# Nanobody designs against an Elstera cupin protein

Our target was the (S)-ureidoglycine aminohydrolase cupin domain-containing protein from Elstera, or possibly one domain of it.

Target sequence: MSLPFLLDYRARGEESAPANPLRGSPITRVANQYVGANGHFFCGIWESTPGAWEVNYTEEEMCVLLAGKVRLIHRNGETREFKAGDAFIIPAGFVGVWETVETVRKLYAVAEA

Starting nanobody, numbered sequentially along the chain: QVQLVESGGGSVQAGGSLRLSCAASGSIDSTYLVGWFRQAPGKEREGVAALRVEYRVRYYADSVKGRFTVSLDNAKNTVYLQMNSLKPEDTALYYCAATLKKGPINLGPDVYDYWGQGTQVTVSA

Predicted starting complex, target first:
């Protein structure tokens, strides 16, 4: 039996870094807090200090920025910027660059096919 | 090319604990999925735990949920399997596996490209 529960926006995350950053020396942290029954839906809190790296999304991701500023640069050159308070989608098939412009804290939910 | 080396196997009485280690030759943060598998004599290899590396998503077989925990120490480039409340049924050769290919989290062995040689875990009654 599964009951609804509260996510912890203050959770400490596990530290990492992108292997080949294009700019800066970003440090990320992730605290995943839920995994669905088949493992294809998960959500949690993610953080990043300034920097940029390549991303290739095969999954759908909903993002709510709790703090900071991000720039997403599509492979075709089109750019989108988002800041604290924004909610946005990174759709499956997006290939480009994630840039943390100001230290980001984000709530994410990911669905895989 | 990723090389994986398991260690930490051994013998333990039921109810005990062991921690397996899987040391990687390349950056473990570059892998997409890491998995732990086991094979008991006369049985097929089965997935025990998987880690979706980017989000640290952990997924477990029902038979070990609540008893086993997979984790990653990025500084040591090592994935761990903490096994608590061990049972004789957990006796098996345990393998670490990885893939760089994107895809959903998966306990099936066919999606994993790189395999360690295995470490034996024996749990006595």
């Amino acid at each position: 039996m599964s009951l609804p529960f509260l996510l912890d926006y203050r959770a400490r995350g596990e530290e990492s870094a992108p292997a080949n950053p294009l700019r800066g020396s970003p440090i990320t942290r992730v605290a995943n807090q839920y995994v669905g029954a088949n493992g294809h839906f998960f959500c949690g809190i993610w953080e990043s200090t300034p920097g940029a790296w390549e991303v290739n999304y095969t999954e759908e991701e909903m993002c709510v920025l709790l703090a900071g500023k991000v720039r997403l640069i599509h492979r075709n050159g089109e750019t989108r910027e988002f800041k604290a308070g924004d909610a946005f989608i990174i759709p499956a098939g997006f290939v480009g660059v994630w840039e943390t412009v100001e230290t980001v804290r984000k709530l994410y939910a990911v669905a895989e096919a | 090319q990723v090389q994986l080396v398991e260690s930490g196997g051994g013998s333990v009485q039921a109810g005990g604990s062991l921690r397996l280690s899987c040391a990687a030759s390349g950056s473990i943060d570059s892998t997409y999925l890491v998995g732990w598998f086991r094979q008991a004599p006369g049985k097929e290899r089965e997935g025990v735990a998987a880690l979706r590396v980017e989000y640290r998503v952990r997924y477990y077989a029902d038979s070990v949920k609540g008893r086993f925990t997979v984790s990653l120490d990025n500084a040591k480039n090592t994935v761990y399997l903490q096994m608590n409340s061990l049972k004789p049924e957990d006796t098996a050769l345990y393998y670490c596996a990885a893939t760089l290919k994107k895809g959903p989290i998966n306990l099936g062995p066919d999606v994993y490209d790189y395999w360690g040689q295995g470490t034996q875990v024996t749990v006595s009654a």

Every structure and binding change here was predicted by a computational model, and none was measured.

## 1. R56->H and R58->W

We began in CDR2 with R56->H and R58->W, and predicted binding was sharply reduced. Both arginines had formed salt bridges with the target's E14, and R56 had also rested against target V30. The model could not place the new design reliably. Removing both positive charges beside a glutamate may have been costly, but the starting nanobody simply remained the current lead, with neither substitution judged separately.

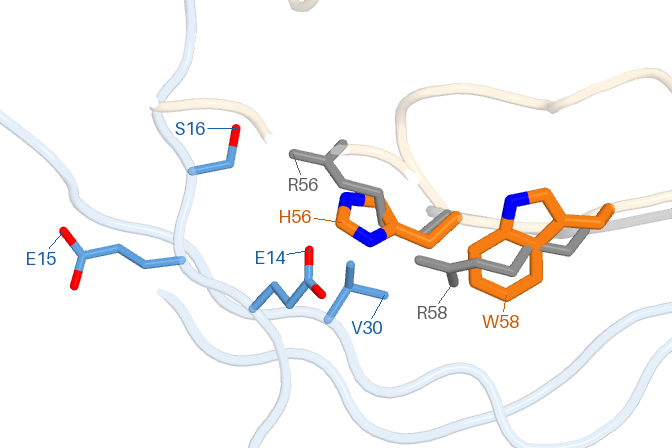
R56->H and R58->W near target E14 and V30, with old side chains gray, new ones orange and target residues blue. Only one of the repeated predictions is pictured each time, with dashes for its possible hydrogen bonds; the discussion ignores those that don't recur across predictions.

## 2. D29->V, R56->W and I105->Y

This design spread D29->V, R56->W and I105->Y across the three CDRs, and the calculation disfavored it. In CDR1, valine lost the aspartate's hydrogen bond to target S16. Tryptophan still lay against target E14 and V30, but could not form the salt bridge. In CDR3, I105 had leaned on target G39 and made a backbone hydrogen bond to target E112, whereas tyrosine only grazed them. A new salt bridge from binder K102 to target E59 apparently did not compensate.

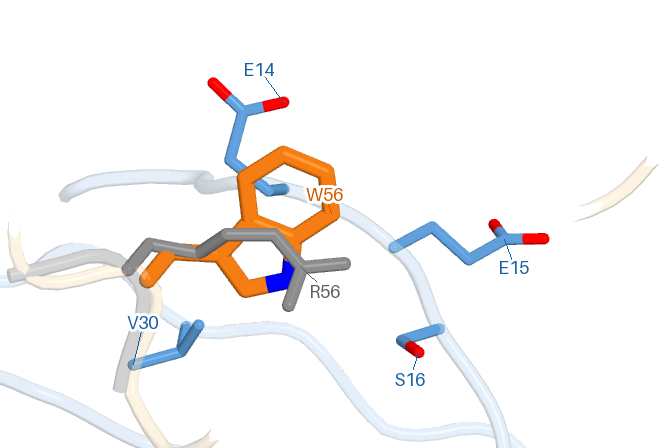
R56->W beside target E14, E15, S16 and V30.

## 3. V57->Y, Y59->D and I105->L

With V57->Y, Y59->D and I105->L, predicted binding fell steeply. Binder V57 had sat against the hydrophobic V35 and F42 of the target, while binder Y59 and I105 had met the target loop around G39. A tyrosine might crowd a space that suited valine, but no dependable complex emerged to show it.

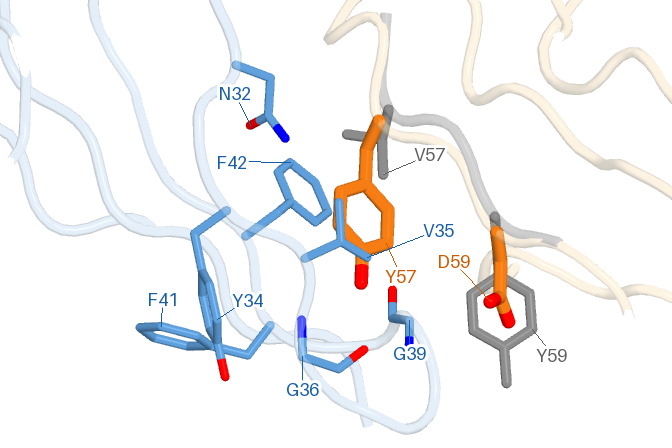
Y59->D and V57->Y, laid onto the earlier design's pose, near target V35, G39 and F42.

## 4. Y32->D, R52->S and V57->P

Next came Y32->D, R52->S and V57->P, a combination strongly disfavored by the calculation. Look at binder R52 in CDR2: it had formed salt bridges with target E59 and E112, and the short, neutral serine made no lasting contact. Nor did the aspartate, which replaced a CDR1 tyrosine that had skimmed the same acidic patch. Proline kept target F42 but traded target V35 for N32. A plausible reading is that this patch needed its positive partner.

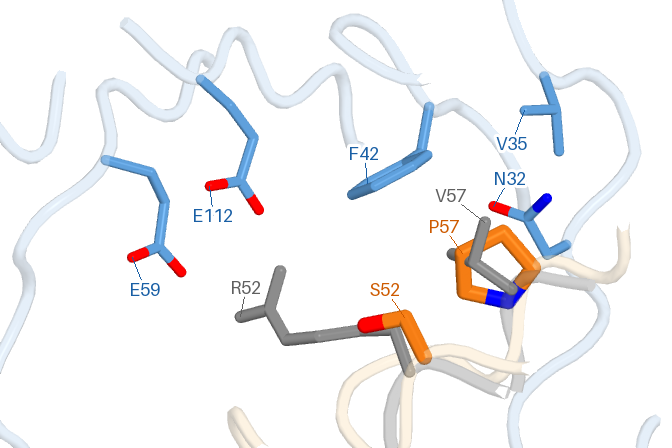
V57->P and R52->S with target V35, F42, E59 and E112.

## 5. Y59->R and P104->I

Predicted binding was reduced by Y59->R and P104->I. The binder's tyrosine had lain along target N38 and G39 and hydrogen-bonded to the backbone of target A37; arginine merely brushed N38. In CDR3, isoleucine preserved the proline's contacts with target H40 and E112 and added G39. Binder K102 also slipped off target N56, so the cost could not be assigned to one site.

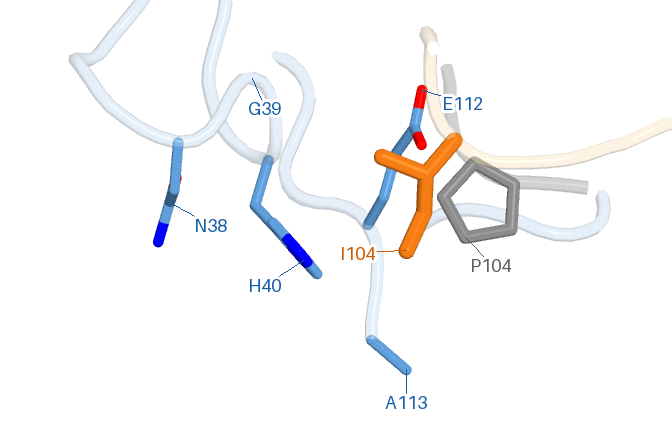
P104->I beside target G39, H40 and E112.

## 6. D29->L and R56->L

Two leucines, D29->L and R56->L, improved predicted binding. Binder L29 gave up the hydrogen bond to target S16 and settled against target A17 and A19, small nonpolar partners that suit an aliphatic side chain. Binder L56 kept the contacts with target E14 and V30, lost the salt bridge, and gained a backbone hydrogen bond to target N32.

Notice the neighbor, too. Binder Y55, already against target F42, Y108 and V110, now also met target W46 and hydrogen-bonded to target K106. The loop may have seated more snugly, and the salt bridge from position 56 was evidently dispensable here. Both leucines were carried forward in the current lead.

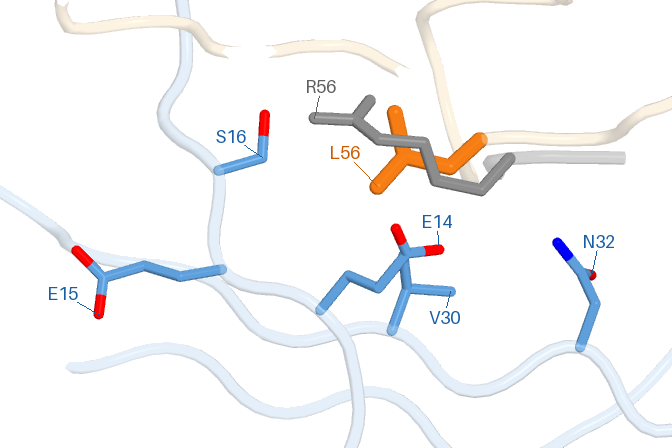
R56->L with target E14, V30 and N32.

## 7. E54->P and L56->P

The calculation strongly disfavored E54->P with L56->P. Binder E54 had sat near the like-charged target E59, so removing its charge might have seemed helpful. But proline restricts the backbone and lacks an amide hydrogen, and a pair of them could have distorted CDR2 where L56 bonded to target N32. That remained an inference, because the binder's placement was uncertain.

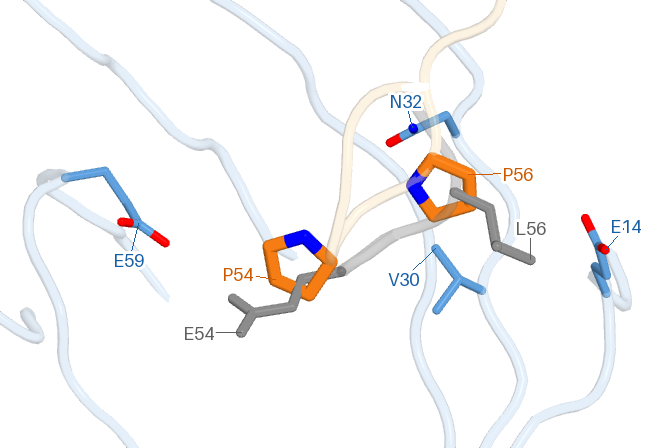
L56->P and E54->P near target E14, V30, N32 and E59.

## 8. Y55->L and G103->F

For Y55->L with G103->F, predicted binding went down. Binder Y55 had occupied a pocket lined by target V30, F42, W46, Y108 and V110, with hydrogen bonds to target E61 and K106. Leucine, shorter and without a polar tip, held only F42 and Y108. Phenylalanine in CDR3 gained contact with target E59 and E112, but the pose shifted and binder R52 lost its salt bridge to E59. The pocket may have needed more than hydrophobic bulk.

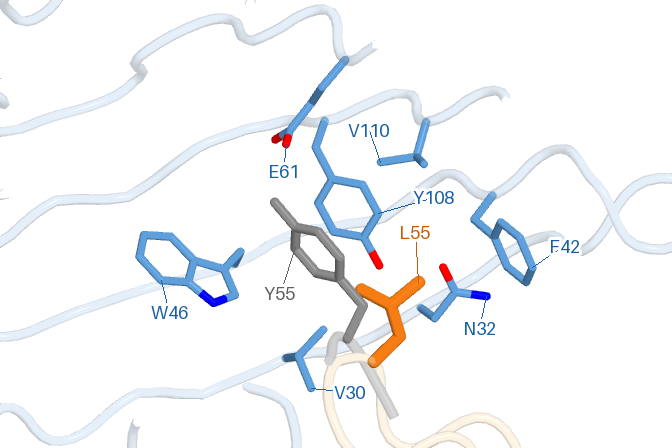
Y55->L among target F42, W46, E61 and Y108.

## 9. L29->I, Y59->F and P104->D

The design carrying L29->I, Y59->F and P104->D was disfavored. Isoleucine reached target A19 but no longer A17. Phenylalanine, lacking the hydroxyl, lost the hydrogen bond to target A37 and retained only target N38. Aspartate stayed against target H40 but put a negative charge beside target E112, a likely source of repulsion. Binder I105 also lost a backbone hydrogen bond to that histidine.

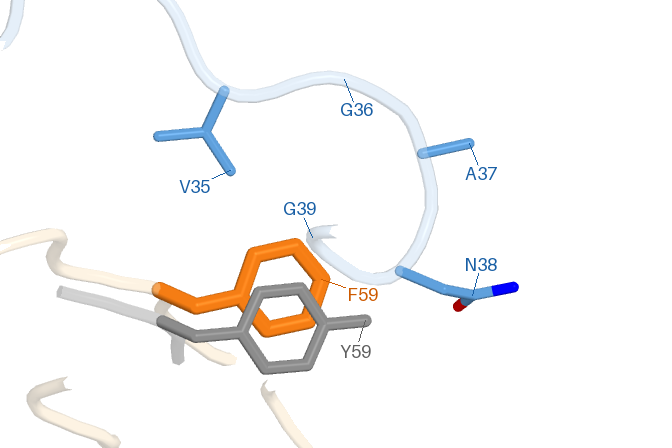
Y59->F beside target A37, N38 and G39.

## 10. L29->A and Y59->D

L29->A and Y59->D left predicted binding essentially unchanged, and the current lead stayed. Alanine kept only target A19, and aspartate made no persistent contact at all. Elsewhere, binder Y32 gained a hydrogen bond to target E112, perhaps offsetting those losses. This is a useful caution: the tyrosine at binder position 59 was not essential, so its loss alone was an unconvincing explanation for the earlier declines.

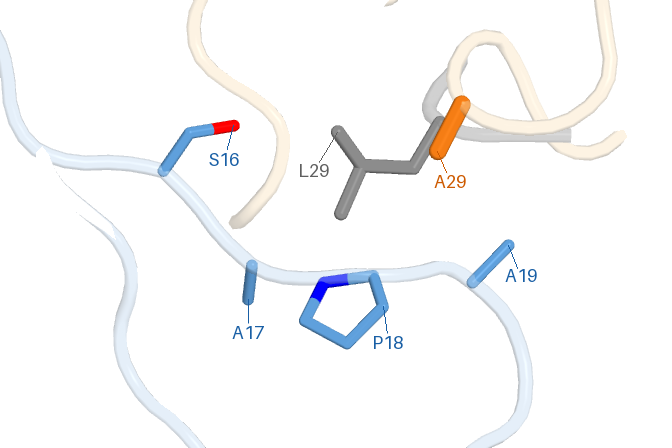
L29->A next to target A17 and A19.

## 11. T31->L, Y32->E and G103->I

The calculation favored T31->L, Y32->E and G103->I, and all three entered the current lead. Neither new CDR1 residue touched the target consistently, although the old tyrosine had grazed target E112. Isoleucine in CDR3 skimmed E112 much as glycine had. The only added interaction put binder E54 near the like-charged target E61. The contacts did not explain this gain.

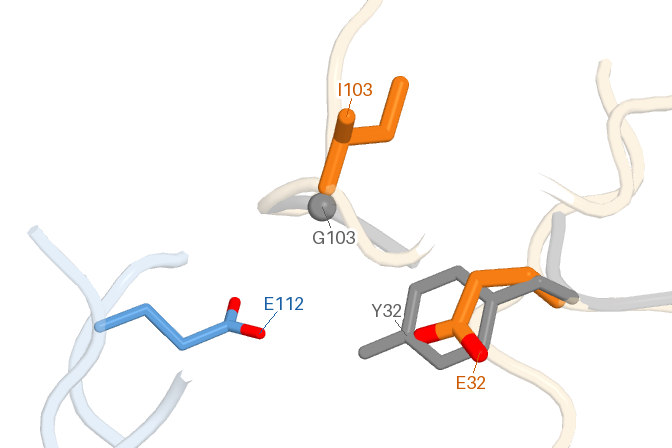
G103->I and Y32->E with target E112.

## 12. Y55->K and Y59->I

Predicted binding improved with Y55->K and Y59->I. Think of lysine as a hydrocarbon stalk with a charged tip. It kept contact with target V30, F42, W46 and Y108, and formed a salt bridge with target E61 where tyrosine had offered a hydrogen bond. That pairing plausibly outweighed the loss of target V110 and the nearby positive charge of target K106.

Binder K55 and L56 both made backbone hydrogen bonds to target N32, while isoleucine only brushed the target loop from A37 to G39. The contacts pointed toward the lysine, though it was not tested alone. Both substitutions joined the current lead.

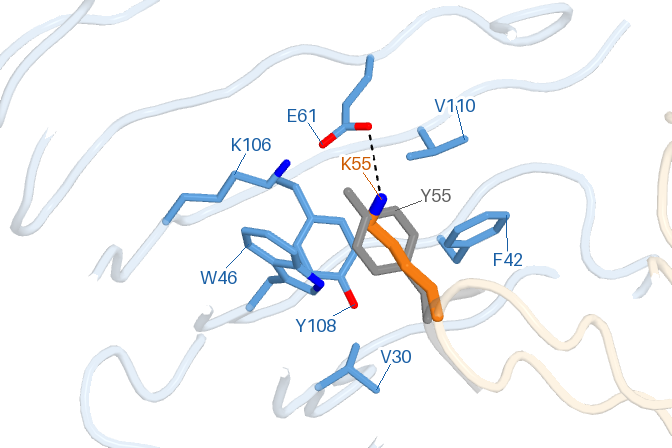
Y55->K among target F42, W46, E61, K106 and Y108.

## 13. K55->Y and L56->R

K55->Y and L56->R restored two starting residues, and predicted binding was greatly reduced. Arginine recovered its salt bridge with target E14 and bonded to the backbone of target E15. Tyrosine, however, missed target V30 and W46 and had a hydrogen bond in place of the salt bridge to target E61. Neither residue bonded to target N32. This suggested that the seating of the loop mattered more than another charge pair at E14.

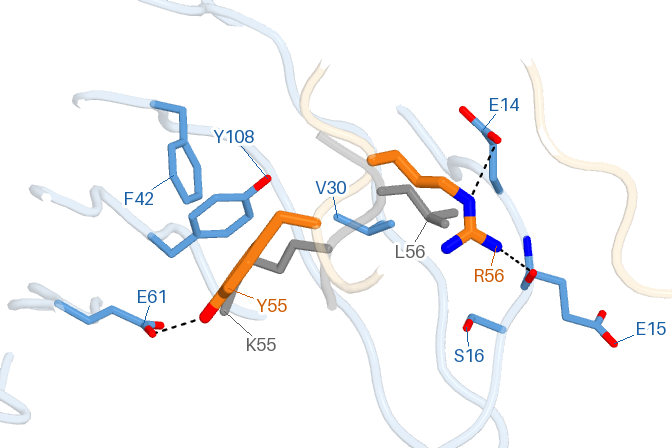
K55->Y and L56->R with target E14, V30, F42 and E61.

## 14. L56->F and K102->I

The pair L56->F and K102->I was heavily disfavored. Binder K102 in CDR3 had lain against target T58 and formed a salt bridge with target E59, which isoleucine could not do. Phenylalanine brought a rigid ring to the spot where leucine had met target E14 and V30. With no trustworthy pose, either substitution could have been responsible.

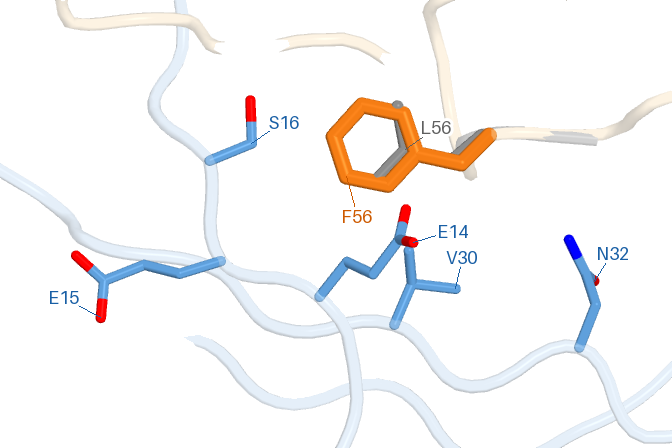
L56->F near target E14, V30 and N32.

## 15. R52->L, R58->H and P104->A

A large drop in predicted binding followed R52->L, R58->H and P104->A. Leucine retained contact with target F42 but lost the salt bridges to target E59 and E112. Histidine lost the bridge to target E14 and only grazed target V35. Alanine still met target H40 and E112, which made the missing arginines the likelier cause. Binder K55 also came away from target V30 and W46.

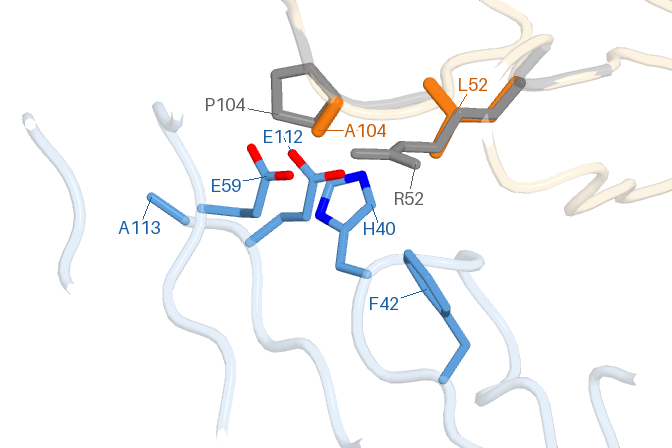
P104->A and R52->L with target H40, F42, E59 and E112.

## 16. L56->H and P104->I

With L56->H and P104->I, the calculation strongly disfavored the design. Histidine put a polar ring where leucine had met target V30, and isoleucine removed the proline constraint beside target H40 and E112. Each had appeared in an earlier disfavored design, but never alone, and this complex was too uncertain to separate their effects.

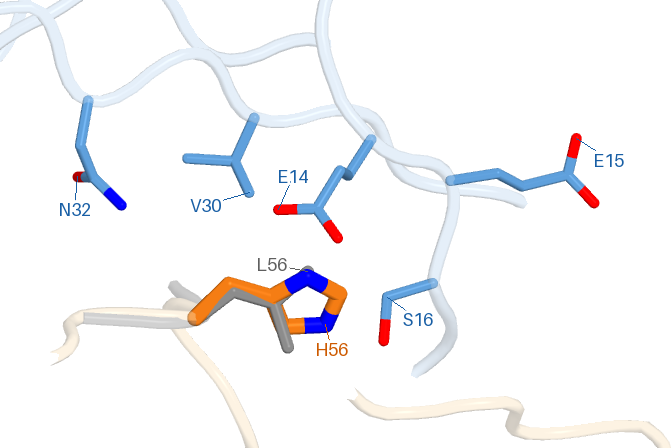
L56->H, laid onto the earlier design's pose, near target E14, V30 and N32.

## 17. K55->E and P104->Y

K55->E together with P104->Y cut predicted binding severely. The model found no convincing arrangement, so we could only reason from the current lead. Reversing the charge at binder position 55 would turn the attraction to target E61 into repulsion, even with target K106 nearby. Tyrosine would also demand much more room than proline beside target H40.

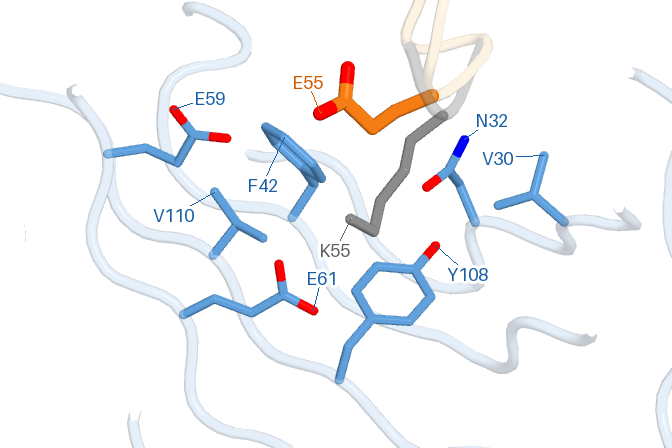
K55->E, laid onto the earlier design's pose, near target F42, E61 and Y108.

## 18. L29->Y and I59->L

Predicted binding was reduced with L29->Y and I59->L. Tyrosine kept target A17 and A19 and added target S16, while leucine rested on target N38 where isoleucine had only skimmed the loop. The added contact brought no predicted benefit, and the contacts did not reveal why.

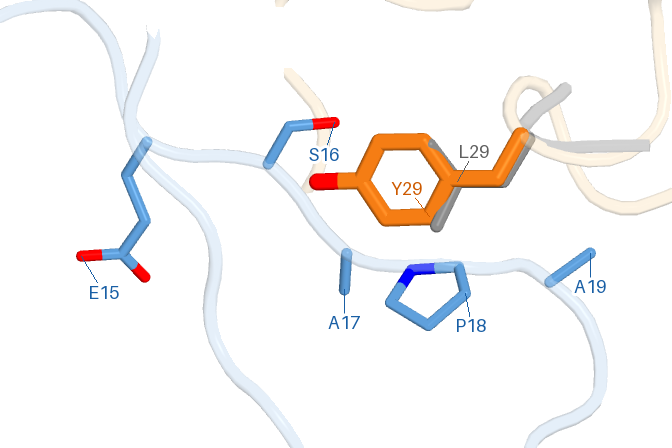
L29->Y beside target S16, A17 and A19.

## What this target wants from a binder

The best design overall was design 12, with predicted binding greatly improved over the start and a confidently modelled interface. It carried D29->L, T31->L, Y32->E, Y55->K, R56->L, Y59->I and G103->I.

Final sequence: QVQLVESGGGSVQAGGSLRLSCAASGSILSLELVGWFRQAPGKEREGVAALRVEKLVRIYADSVKGRFTVSLDNAKNTVYLQMNSLKPEDTALYYCAATLKKIPINLGPDVYDYWGQGTQVTVSA

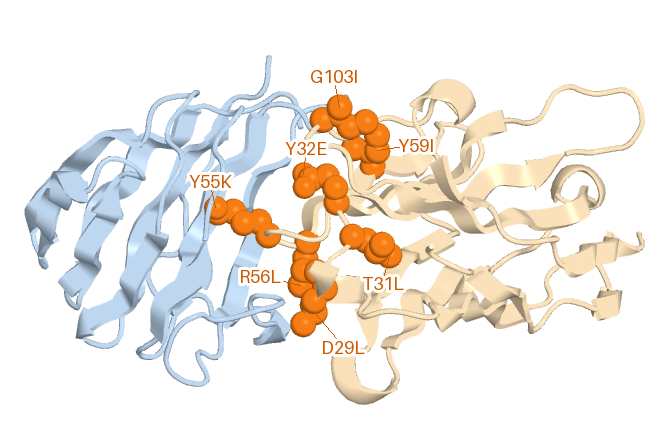
The whole final complex, with the target pale blue, the binder pale orange and side chains that differ from the start as orange spheres.

Remember that substitutions always came in groups, so preferences at single positions are inferences. The predictions favored an interface centered on CDR2. At binder position 55, they favored lysine, long enough to lie against target F42, W46 and Y108 while pairing with E61. Beside it, they favored leucine at 56 against target E14 and V30, backbone hydrogen bonds to target N32, and a compact valine at 57 against target V35 and F42.

Around that core, the favored designs kept positive side chains facing target glutamates: binder R52 toward E59 and E112, R58 toward E14, and K102 toward E59. Binder P104 and I105 covered target G39, H40 and E112, and leucine at binder position 29 suited target A17 and A19. Binder position 59 was less demanding, and the roles of 31, 32 and 103 remained unexplained.

The predictions argued against removing those positive charges, putting prolines into CDR2, placing aromatic rings at binder position 56, or introducing acidic side chains at binder positions 55 and 104, where target glutamates were already close.